The target was a core-binding (CB) domain-containing protein from a Candidatus Bathyarchaeota archaeon.

Target sequence: MAFDKLYDYRERLERSIRRIKGMPNASYALRFLEHLTSLGLSAARISKYAALLPVILRLFEGKDLAKVTREDVERAVAWINQQPYAESTNQDVKHILKKLIQYVKCGSCTDGTPIPPESV

Starting nanobody, numbered sequentially along the chain: EVQLLESGGGLVQPGGSLRLSCAASGRTSLILLMAWFRQAPGKERELVSEIDNGGSTNYADSVKGRFTISRDNSKNTLYLQMNSLKPEDTAVYYCNARHFGSGTLRNYWGQGTLVTVSS

This is the structural model for those sequences.
């Protein structure tokens, strides 16, 4: 009982990974999460990213993420802005989108990584 | 693959202290969480304490204030400092690592180290 908070992250992350595995572009998302884990992000942050990645992947179902253009990203951002999300959720989804594209294009998403035009 | 090796168990009197260690080797950069579990005879394995990559910790109510989990990332070693030990702390203590690699969440377990608290 006293462990329910951290237990929730373990279970939620497992469910989120399962959802991601069933989607197009799943391998990019899974490698992204693995990269973030190797950088030392907290379990809570990894769980949040994993929970929101399906929303992002759905926006690019018809396209290899490696071939996503600035126009594709702008269209995705416009769609996110039209959703009835709380402001914090809206910002989280856009932040994770930016980091995912940065990772896919540049192999990293740390602050010192070059930012591809698609992520700006 | 991750290997975990616990040490530091033993016999101690009530009120005494022990420090458990768990040396991790292998693909340790992909460890998301590390934890101590324990299993007393005839009981289910229970989570004692855990620590994530960000340093956030959690403790079972029964050990809060008496036990301290920590890790030394330079040595890939997890610690449990156990103070004010009670007979009910008697158990086999297991190190656990939650690992995320190749798109899969896995648990790795050590072999366990016995802690006996007895007069």
């Amino acid at each position: 009982m006293a462990f329910d908070k951290l237990y929730d992250y373990r279970e939620r992350l497992e469910r989120s990974i399962r959802r991601i595995k069933g989607m197009p572009n799943a391998s990019y998302a899974l490698r992204f999460l693995e990269h973030l884990t190797s950088l030392g992000l907290s379990a809570a942050r990894i769980s949040k990213y994993a929970a929101l990645l399906p929303v992002i992947l759905r926006l690019f179902e018809g396209k290899d993420l490696a071939k996503v253009t600035r126009e594709d990203v702008e269209r995705a951002v416009a769609w996110i802005n039209q959703q009835p999300y709380a402001e914090s959720t809206n910002q989280d989804v856009k932040h994770i989108l930016k980091k995912l594209i940065q990772y896919v294009k540049c192999g990293s998403c740390t602050d010192g990584t070059p930012i591809p035009p698609e992520s700006v | 693959e991750v290997q975990l090796l616990e040490s530091g168990g033993g016999l101690v009197q009530p009120g005494g202290s022990l420090r458990l260690s768990c040396a991790a080797s292998g693909r340790t950069s992909l460890i998301l969480l590390m934890a101590w579990f324990r299993q007393a005879p005839g009981k289910e394995r229970e989570l004692v304490s855990e620590i994530d990559n960000g340093g956030s910790t959690n403790y079972a109510d029964s050990v809060k204030g008496r036990f301290t989990i920590s890790r030394d990332n330079s040595k890939n070693t997890l610690y449990l400092q156990m103070n004010s030990l009670k007979p009910e702390d008697t158990a086999v203590y297991y190190c656990n690592a939650r690992h995320f690699g190749s798109g899969t969440l896995r648990n790795y377990w050590g072999q366990g180290t016995l802690v006996t608290v007895s007069s």

All structures and effects on binding described here were computed, and none was measured.

The first mutant, N58G, was predicted to be neutral. N58, in the binder's CDR2, had rested against target L6, whereas glycine only grazed L6 and M1. A contact between binder framework residue D61 and target A2 also disappeared. The asparagine side chain apparently contributed little, and the starting design was kept.

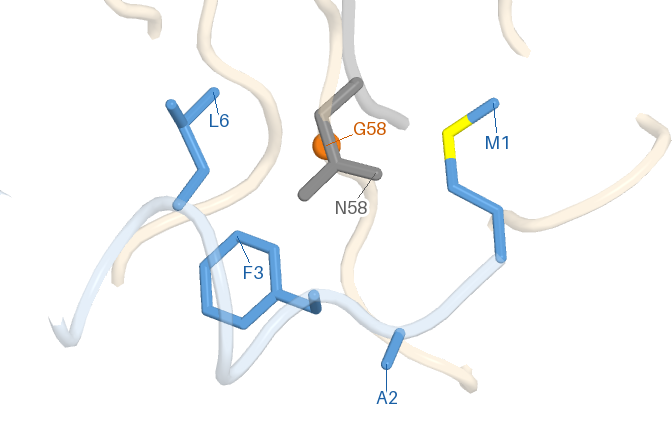
N58G near target M1, A2, F3 and L6, with the old side chain in gray, the new one in orange and target residues in blue. The close-ups each come from a single predicted structure, whose polar contacts are dashed; the discussion ignores those that don't recur across predictions.

Combining R27N and A35M in CDR1 with E50D in CDR2 was predicted to weaken binding, and the mutant could not be placed reliably on the target. Binder R27 had formed a salt bridge with target E34, and binder E50 had paired with target R10 while lying against L6. Asparagine removes the charge needed for the former pairing, aspartate shortens the reach of the latter, and methionine adds bulk where alanine had only skimmed R10. Any of these could have been responsible.

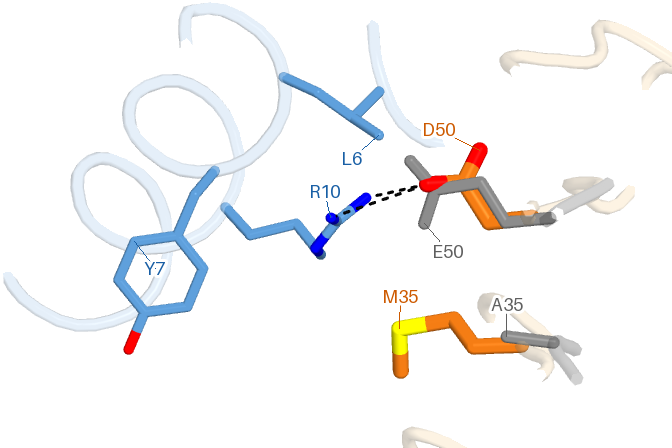
E50D and A35M with target L6, Y7 and R10.

D52T underperformed in silico, also leaving the binding mode uncertain. In CDR2, D52 had sat against target S42 and A43 and hydrogen-bonded to the A43 backbone, where a loop runs into a helix. Exposed backbone amides at the start of a helix are good partners for a carboxylate, which a neutral, branched threonine would probably replace poorly.

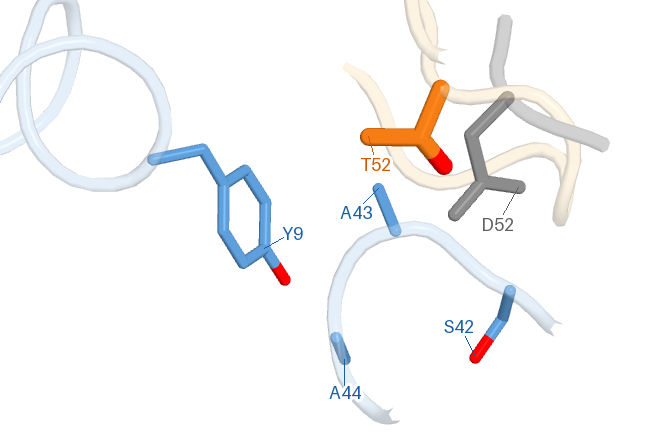
D52T with target Y9, S42, A43 and A44.

G101E, in CDR3, left computed binding about the same. Glycine and glutamate both made only glancing contact with target E34, so the added negative charge may have stayed too peripheral to matter. Binder D61 again lost touch with target A2.

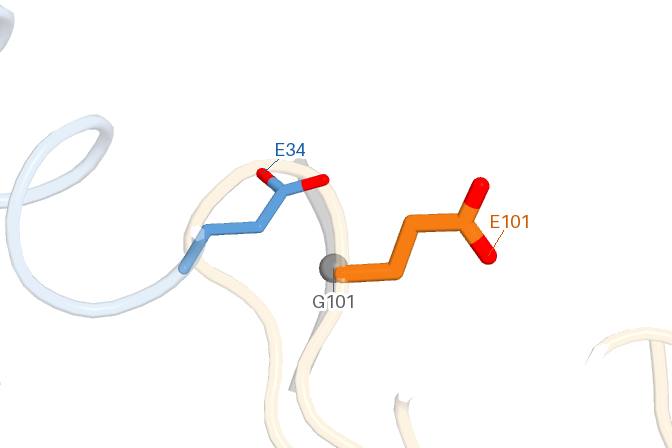
G101E beside target E34.

Predicted affinity was similarly unmoved by Y59L in CDR2. The tyrosine had brushed target A2 and F3, while leucine found no lasting partner, and the D61 contact lapsed here too. These light contacts with the target's N-terminus seemed dispensable.

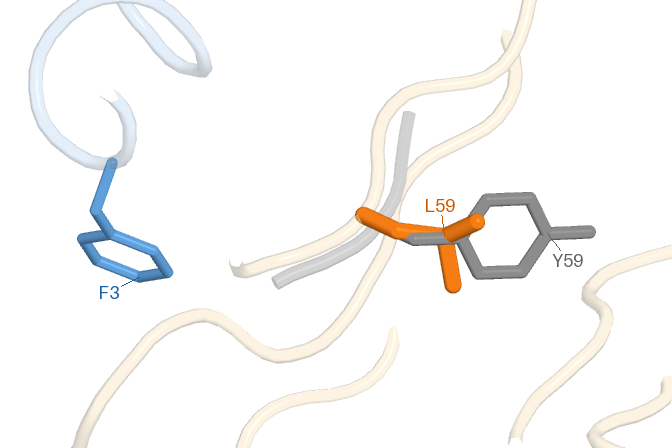
Y59L near target F3.

G101S was predicted to be neutral. Serine stayed at the fringe of target E34, and binder D61 parted from target A2. With glycine, glutamate and serine behaving alike, position 101 appeared to play little part in recognition.

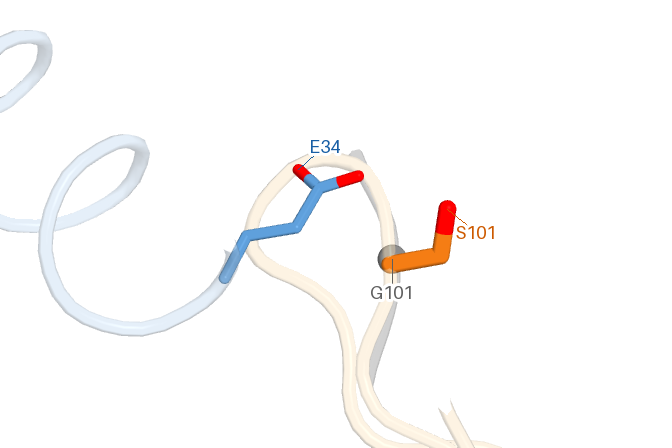
G101S beside target E34.

The CDR1 substitution L33I was predicted to strengthen binding, and this mutant became the best design so far. Isoleucine lay against target R10 and A43 just as leucine had, and the D61 contact was lost as in the neutral mutants. The contacts therefore did not explain the gain. Branching closer to the backbone may have improved the fit or steadied the loop.

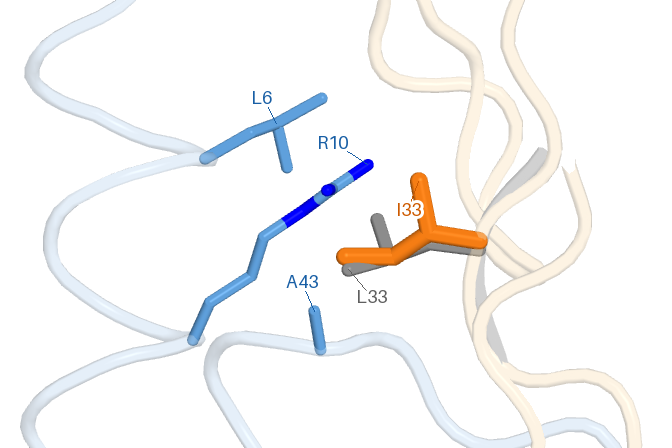
Binder L33I with target L6, R10 and A43.

With D52N and Y59E in CDR2 and F100D in CDR3 added to that design, predicted affinity fell sharply, and no dependable complex emerged. Binder F100 had nestled against target I17, L33 and E34, a largely hydrophobic patch between helices. Aspartate there would trade an aromatic ring for a negative charge beside E34. D52N also removed the charge facing the A43 backbone, while Y59E altered a residue that had scarcely reached target F3. The first two of these chemical changes seemed the likelier causes, although their effects could not be separated.

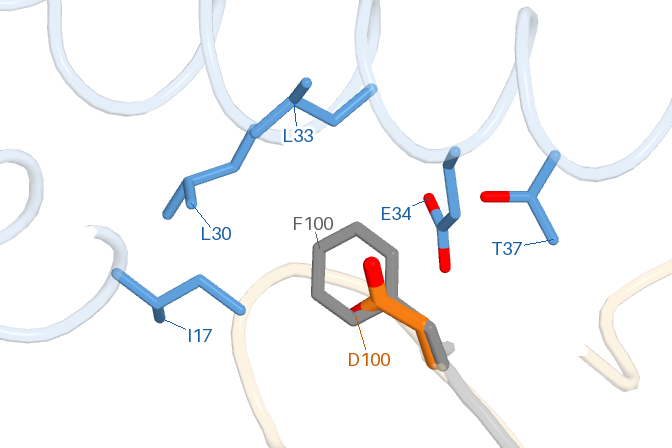
F100D, with the mutant laid onto the earlier design's pose, among target I17, L30, L33, E34 and T37.

The CDR3 pair R98V and G103H outperformed the best design so far in silico, and both were carried forward. Binder R98 gave up a salt bridge with target E14, and the valine settled against target R10. In the starting design R98 had been close to that arginine, so removing its charge may have eased repulsion. Binder H103 kept the backbone hydrogen bond that glycine had made to target K21, leaned on target L30, and hydrogen-bonded to E34 through both backbone and side chain. Histidine suits such a mixed surface because its ring offers a flat face and polar edges. Neither substitution was tested alone.

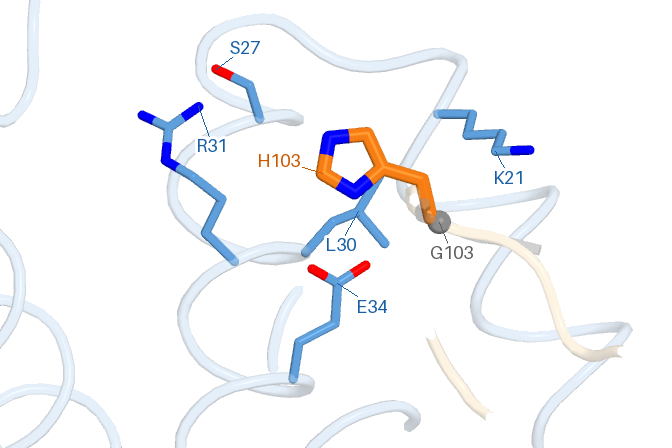
G103H with target K21, S27, L30, R31 and E34.

D52S was predicted to be strongly deleterious. Aspartate had fitted against target L6, S42 and A43, but serine hardly reached the latter two and lost the hydrogen bond to the A43 backbone. Binder L30 also came away from target E34. Together with the threonine result, this suggested that a small hydroxyl side chain could not supply the reach or charge needed here.

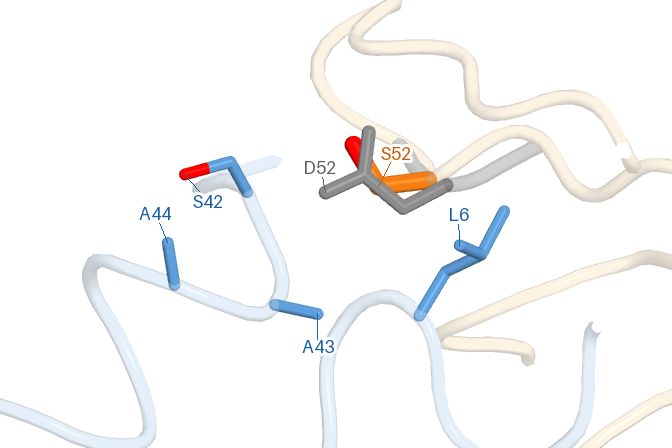
D52S with target L6, S42, A43 and A44.

Computed binding went down with S29N in CDR1 and L105K in CDR3. Position 29 remained loosely associated with target T37 and S38. Binder L105, however, had covered L13, E14 and I17 along a target helix, and lysine held no stable contact there, despite the possibility of pairing with E14.

The rest of CDR3 shifted as well. Binder N96 gained a hydrogen bond to target R10, and F100 reached L13 and T37, but binder S102 lost its backbone bond to E34 and H103 let go of target K21 and L30. Loss of the leucine's hydrophobic support was a plausible, though not isolated, cause.

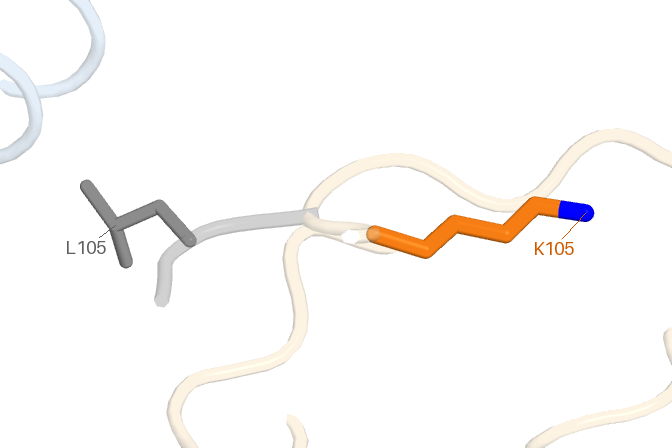
L105K, with the old binder laid onto the new pose and no target residue close enough to be drawn.

A mutant carrying L32Y in CDR1 with N96S and L105F in CDR3 underperformed by a wide margin in silico. Binder L32 had fitted among target T37, A43 and I46. Tyrosine kept A43 and I46 but left T37 and extended toward R10 and L13. Binder I33 lost its contact with A43, and N53 lost a hydrogen bond to the backbone of target L41. Meanwhile F105 retained the leucine's partners, and S96 gave up only a faint contact with R10. The pattern suggested that the larger ring at position 32 had displaced its neighbors, though the other substitutions could have contributed.

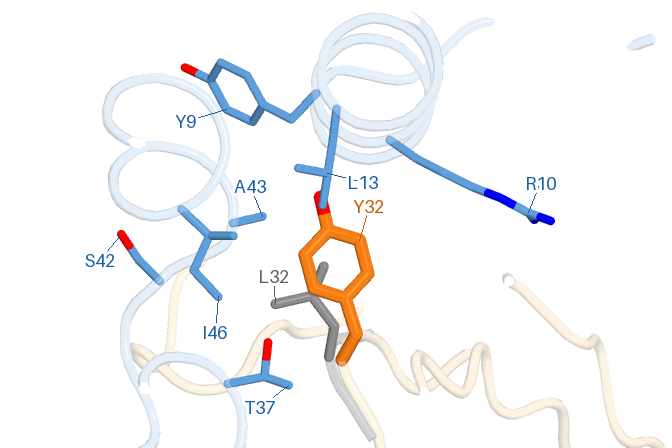
L32Y among target Y9, R10, L13, T37, S42, A43 and I46.

Predicted affinity rose with N58Y, which joined the best design so far. Asparagine by then only skirted D4 and K5 in the target's N-terminal loop, whereas tyrosine lay against K5. An aromatic ring can rest along the aliphatic stem of a lysine and interact favorably with its charge. This could explain why tyrosine added something at a position where asparagine and glycine had been interchangeable.

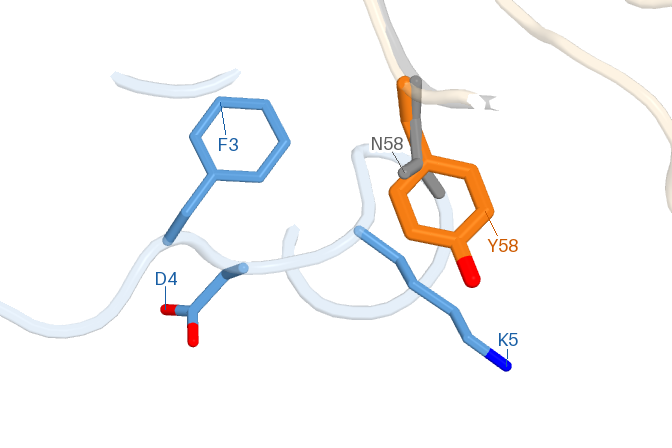
N58Y with target F3, D4 and K5.

Y58L, together with S102H and T104I in CDR3, was predicted to weaken binding greatly. Leucine touched target A2 in place of K5, and binder E50 lost a hydrogen bond to the backbone of target L6. CDR3 changed less: H102 preserved the backbone bond to E34, and I104 remained on the outskirts of K21. The contact changes thus pointed toward position 58, without establishing it as the sole cause.

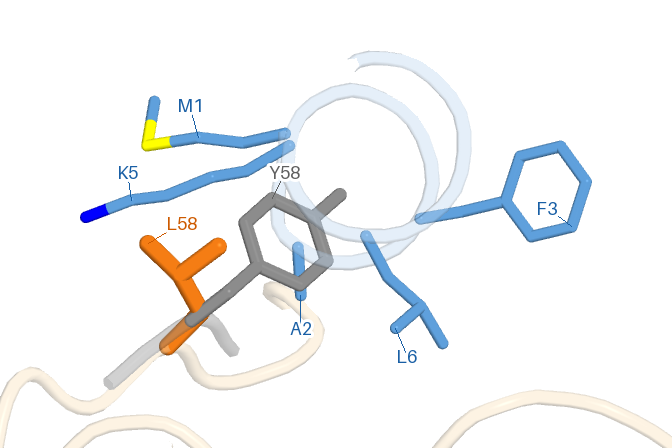
Y58L with target M1, A2, F3, K5 and L6.

Y58K alone sent computed binding steeply down. The lysine made only weak contact with target K5 and L6. Binder framework residue L47 gained a contact with L6, but E50 lost its hydrogen bond to that residue, D52 drew away from it, and V98 separated from target R10. Replacing the ring with a positive charge near K5 may have unsettled this whole side of the interface.

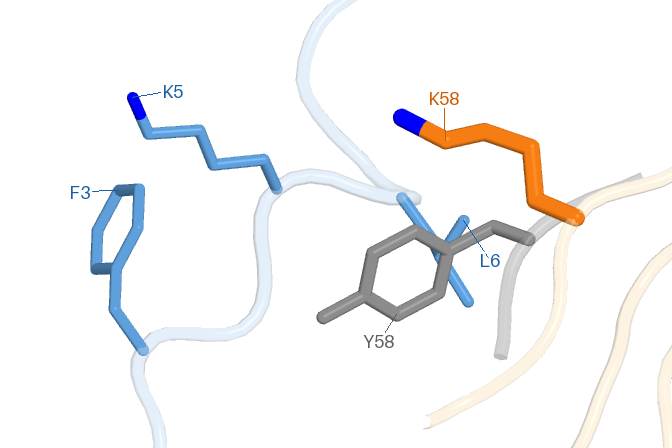
Y58K with target F3, K5 and L6.

The combination of L30G in CDR1, Y59R in CDR2 and T104R in CDR3 was predicted to be beneficial, and all three substitutions were retained. Binder L30 had leaned on target E34, while glycine merely brushed T37. Position 59 had no persistent contact before or after, and position 104 exchanged a marginal contact with K21 for one with E34, without forming a salt bridge. Elsewhere, binder F100 reached target I46. Glycine may have made room for the loops to settle, or R104 may have complemented the nearby acid, but the contacts did not identify which substitution helped.

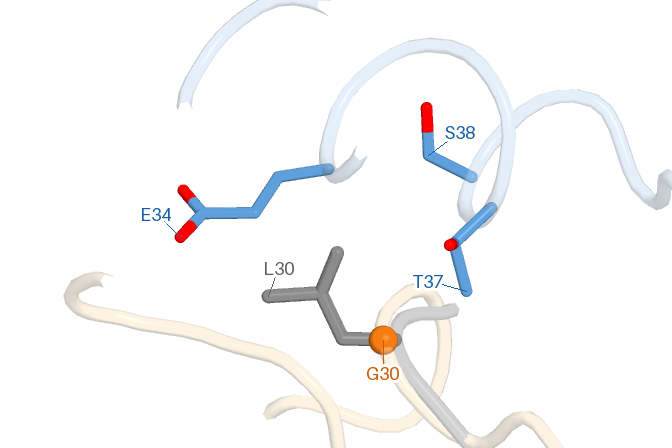
Binder L30G near target E34, T37 and S38.

D52T paired with G101Y was predicted to be severely deleterious. Threonine kept contact with target A43 but lost the backbone hydrogen bond, along with L6 and S42. Binder N53 moved from target T37 and G40 toward S42, and I33 slipped off A43. Binder E50 formed a salt bridge with target R10, and binder F37 also met that arginine, evidently without compensating. Y101 stayed peripheral to E34. Since D52T had already underperformed alone in silico, it was the likelier cause, and the preceding design was kept.

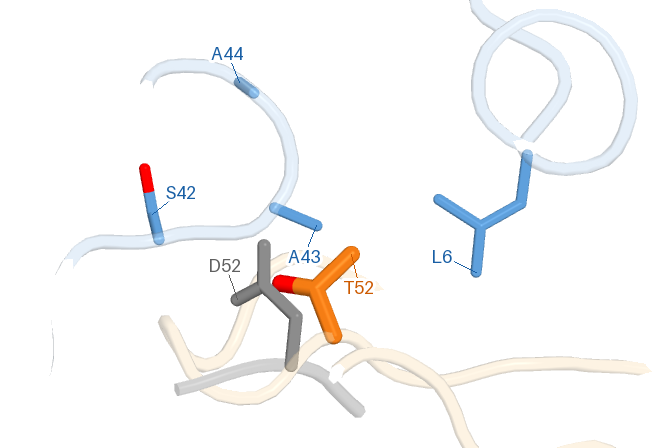
D52T with target L6, S42, A43 and A44.

The best design overall carried L30G, L33I, N58Y, Y59R, R98V, G103H and T104R. It was predicted to bind far more strongly than the starting nanobody, with a confidently modelled interface.

Final sequence: EVQLLESGGGLVQPGGSLRLSCAASGRTSGILIMAWFRQAPGKERELVSEIDNGGSTYRADSVKGRFTISRDNSKNTLYLQMNSLKPEDTAVYYCNAVHFGSHRLRNYWGQGTLVTVSS

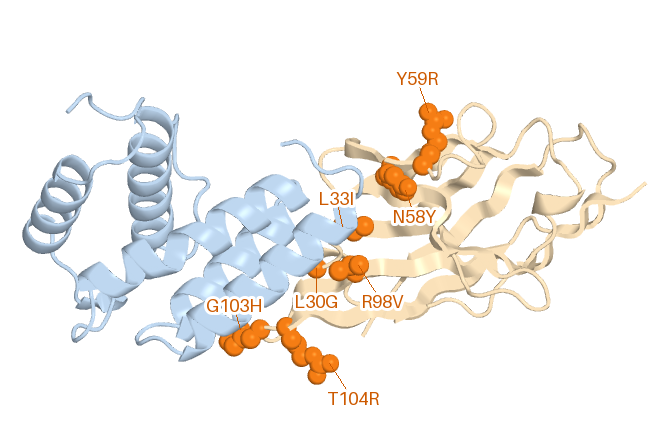
The final complex, with the target in pale blue, the binder in pale orange and side chains that differ from the start as orange spheres.

For this target, the predictions favored a binder that combined hydrophobic coverage of the helices with hydrogen bonds to exposed backbone. The clearest preference was for aspartate at binder position 52, facing the backbone of target A43. Alongside it, binder N53 bonded to the backbone of target T37 and L41, and E50 to that of L6. Tyrosine was favored at position 58, against target D4 and K5.

Over the helices, the favored design placed aliphatic side chains at binder positions 32 and 33 around target A43, with isoleucine preferred to leucine at 33. Binder F100 spanned target L13, I17, L33, E34 and I46, and L105 covered L13, E14 and I17. A small nonpolar residue at 98, beside target R10, was favored jointly with histidine at 103, which engaged target K21, L30 and E34. Positions 59 and 101 tolerated the single substitutions tried.

The predictions argued most directly against serine or threonine at 52 and lysine at 58. On the weaker evidence of combined substitutions, they also discouraged a bulky ring at 32, leucine at 58, and charged residues at 100 or 105. Salt bridges were a poor guide, since the final interface had none and relied on close nonpolar fit and well-placed hydrogen bonds.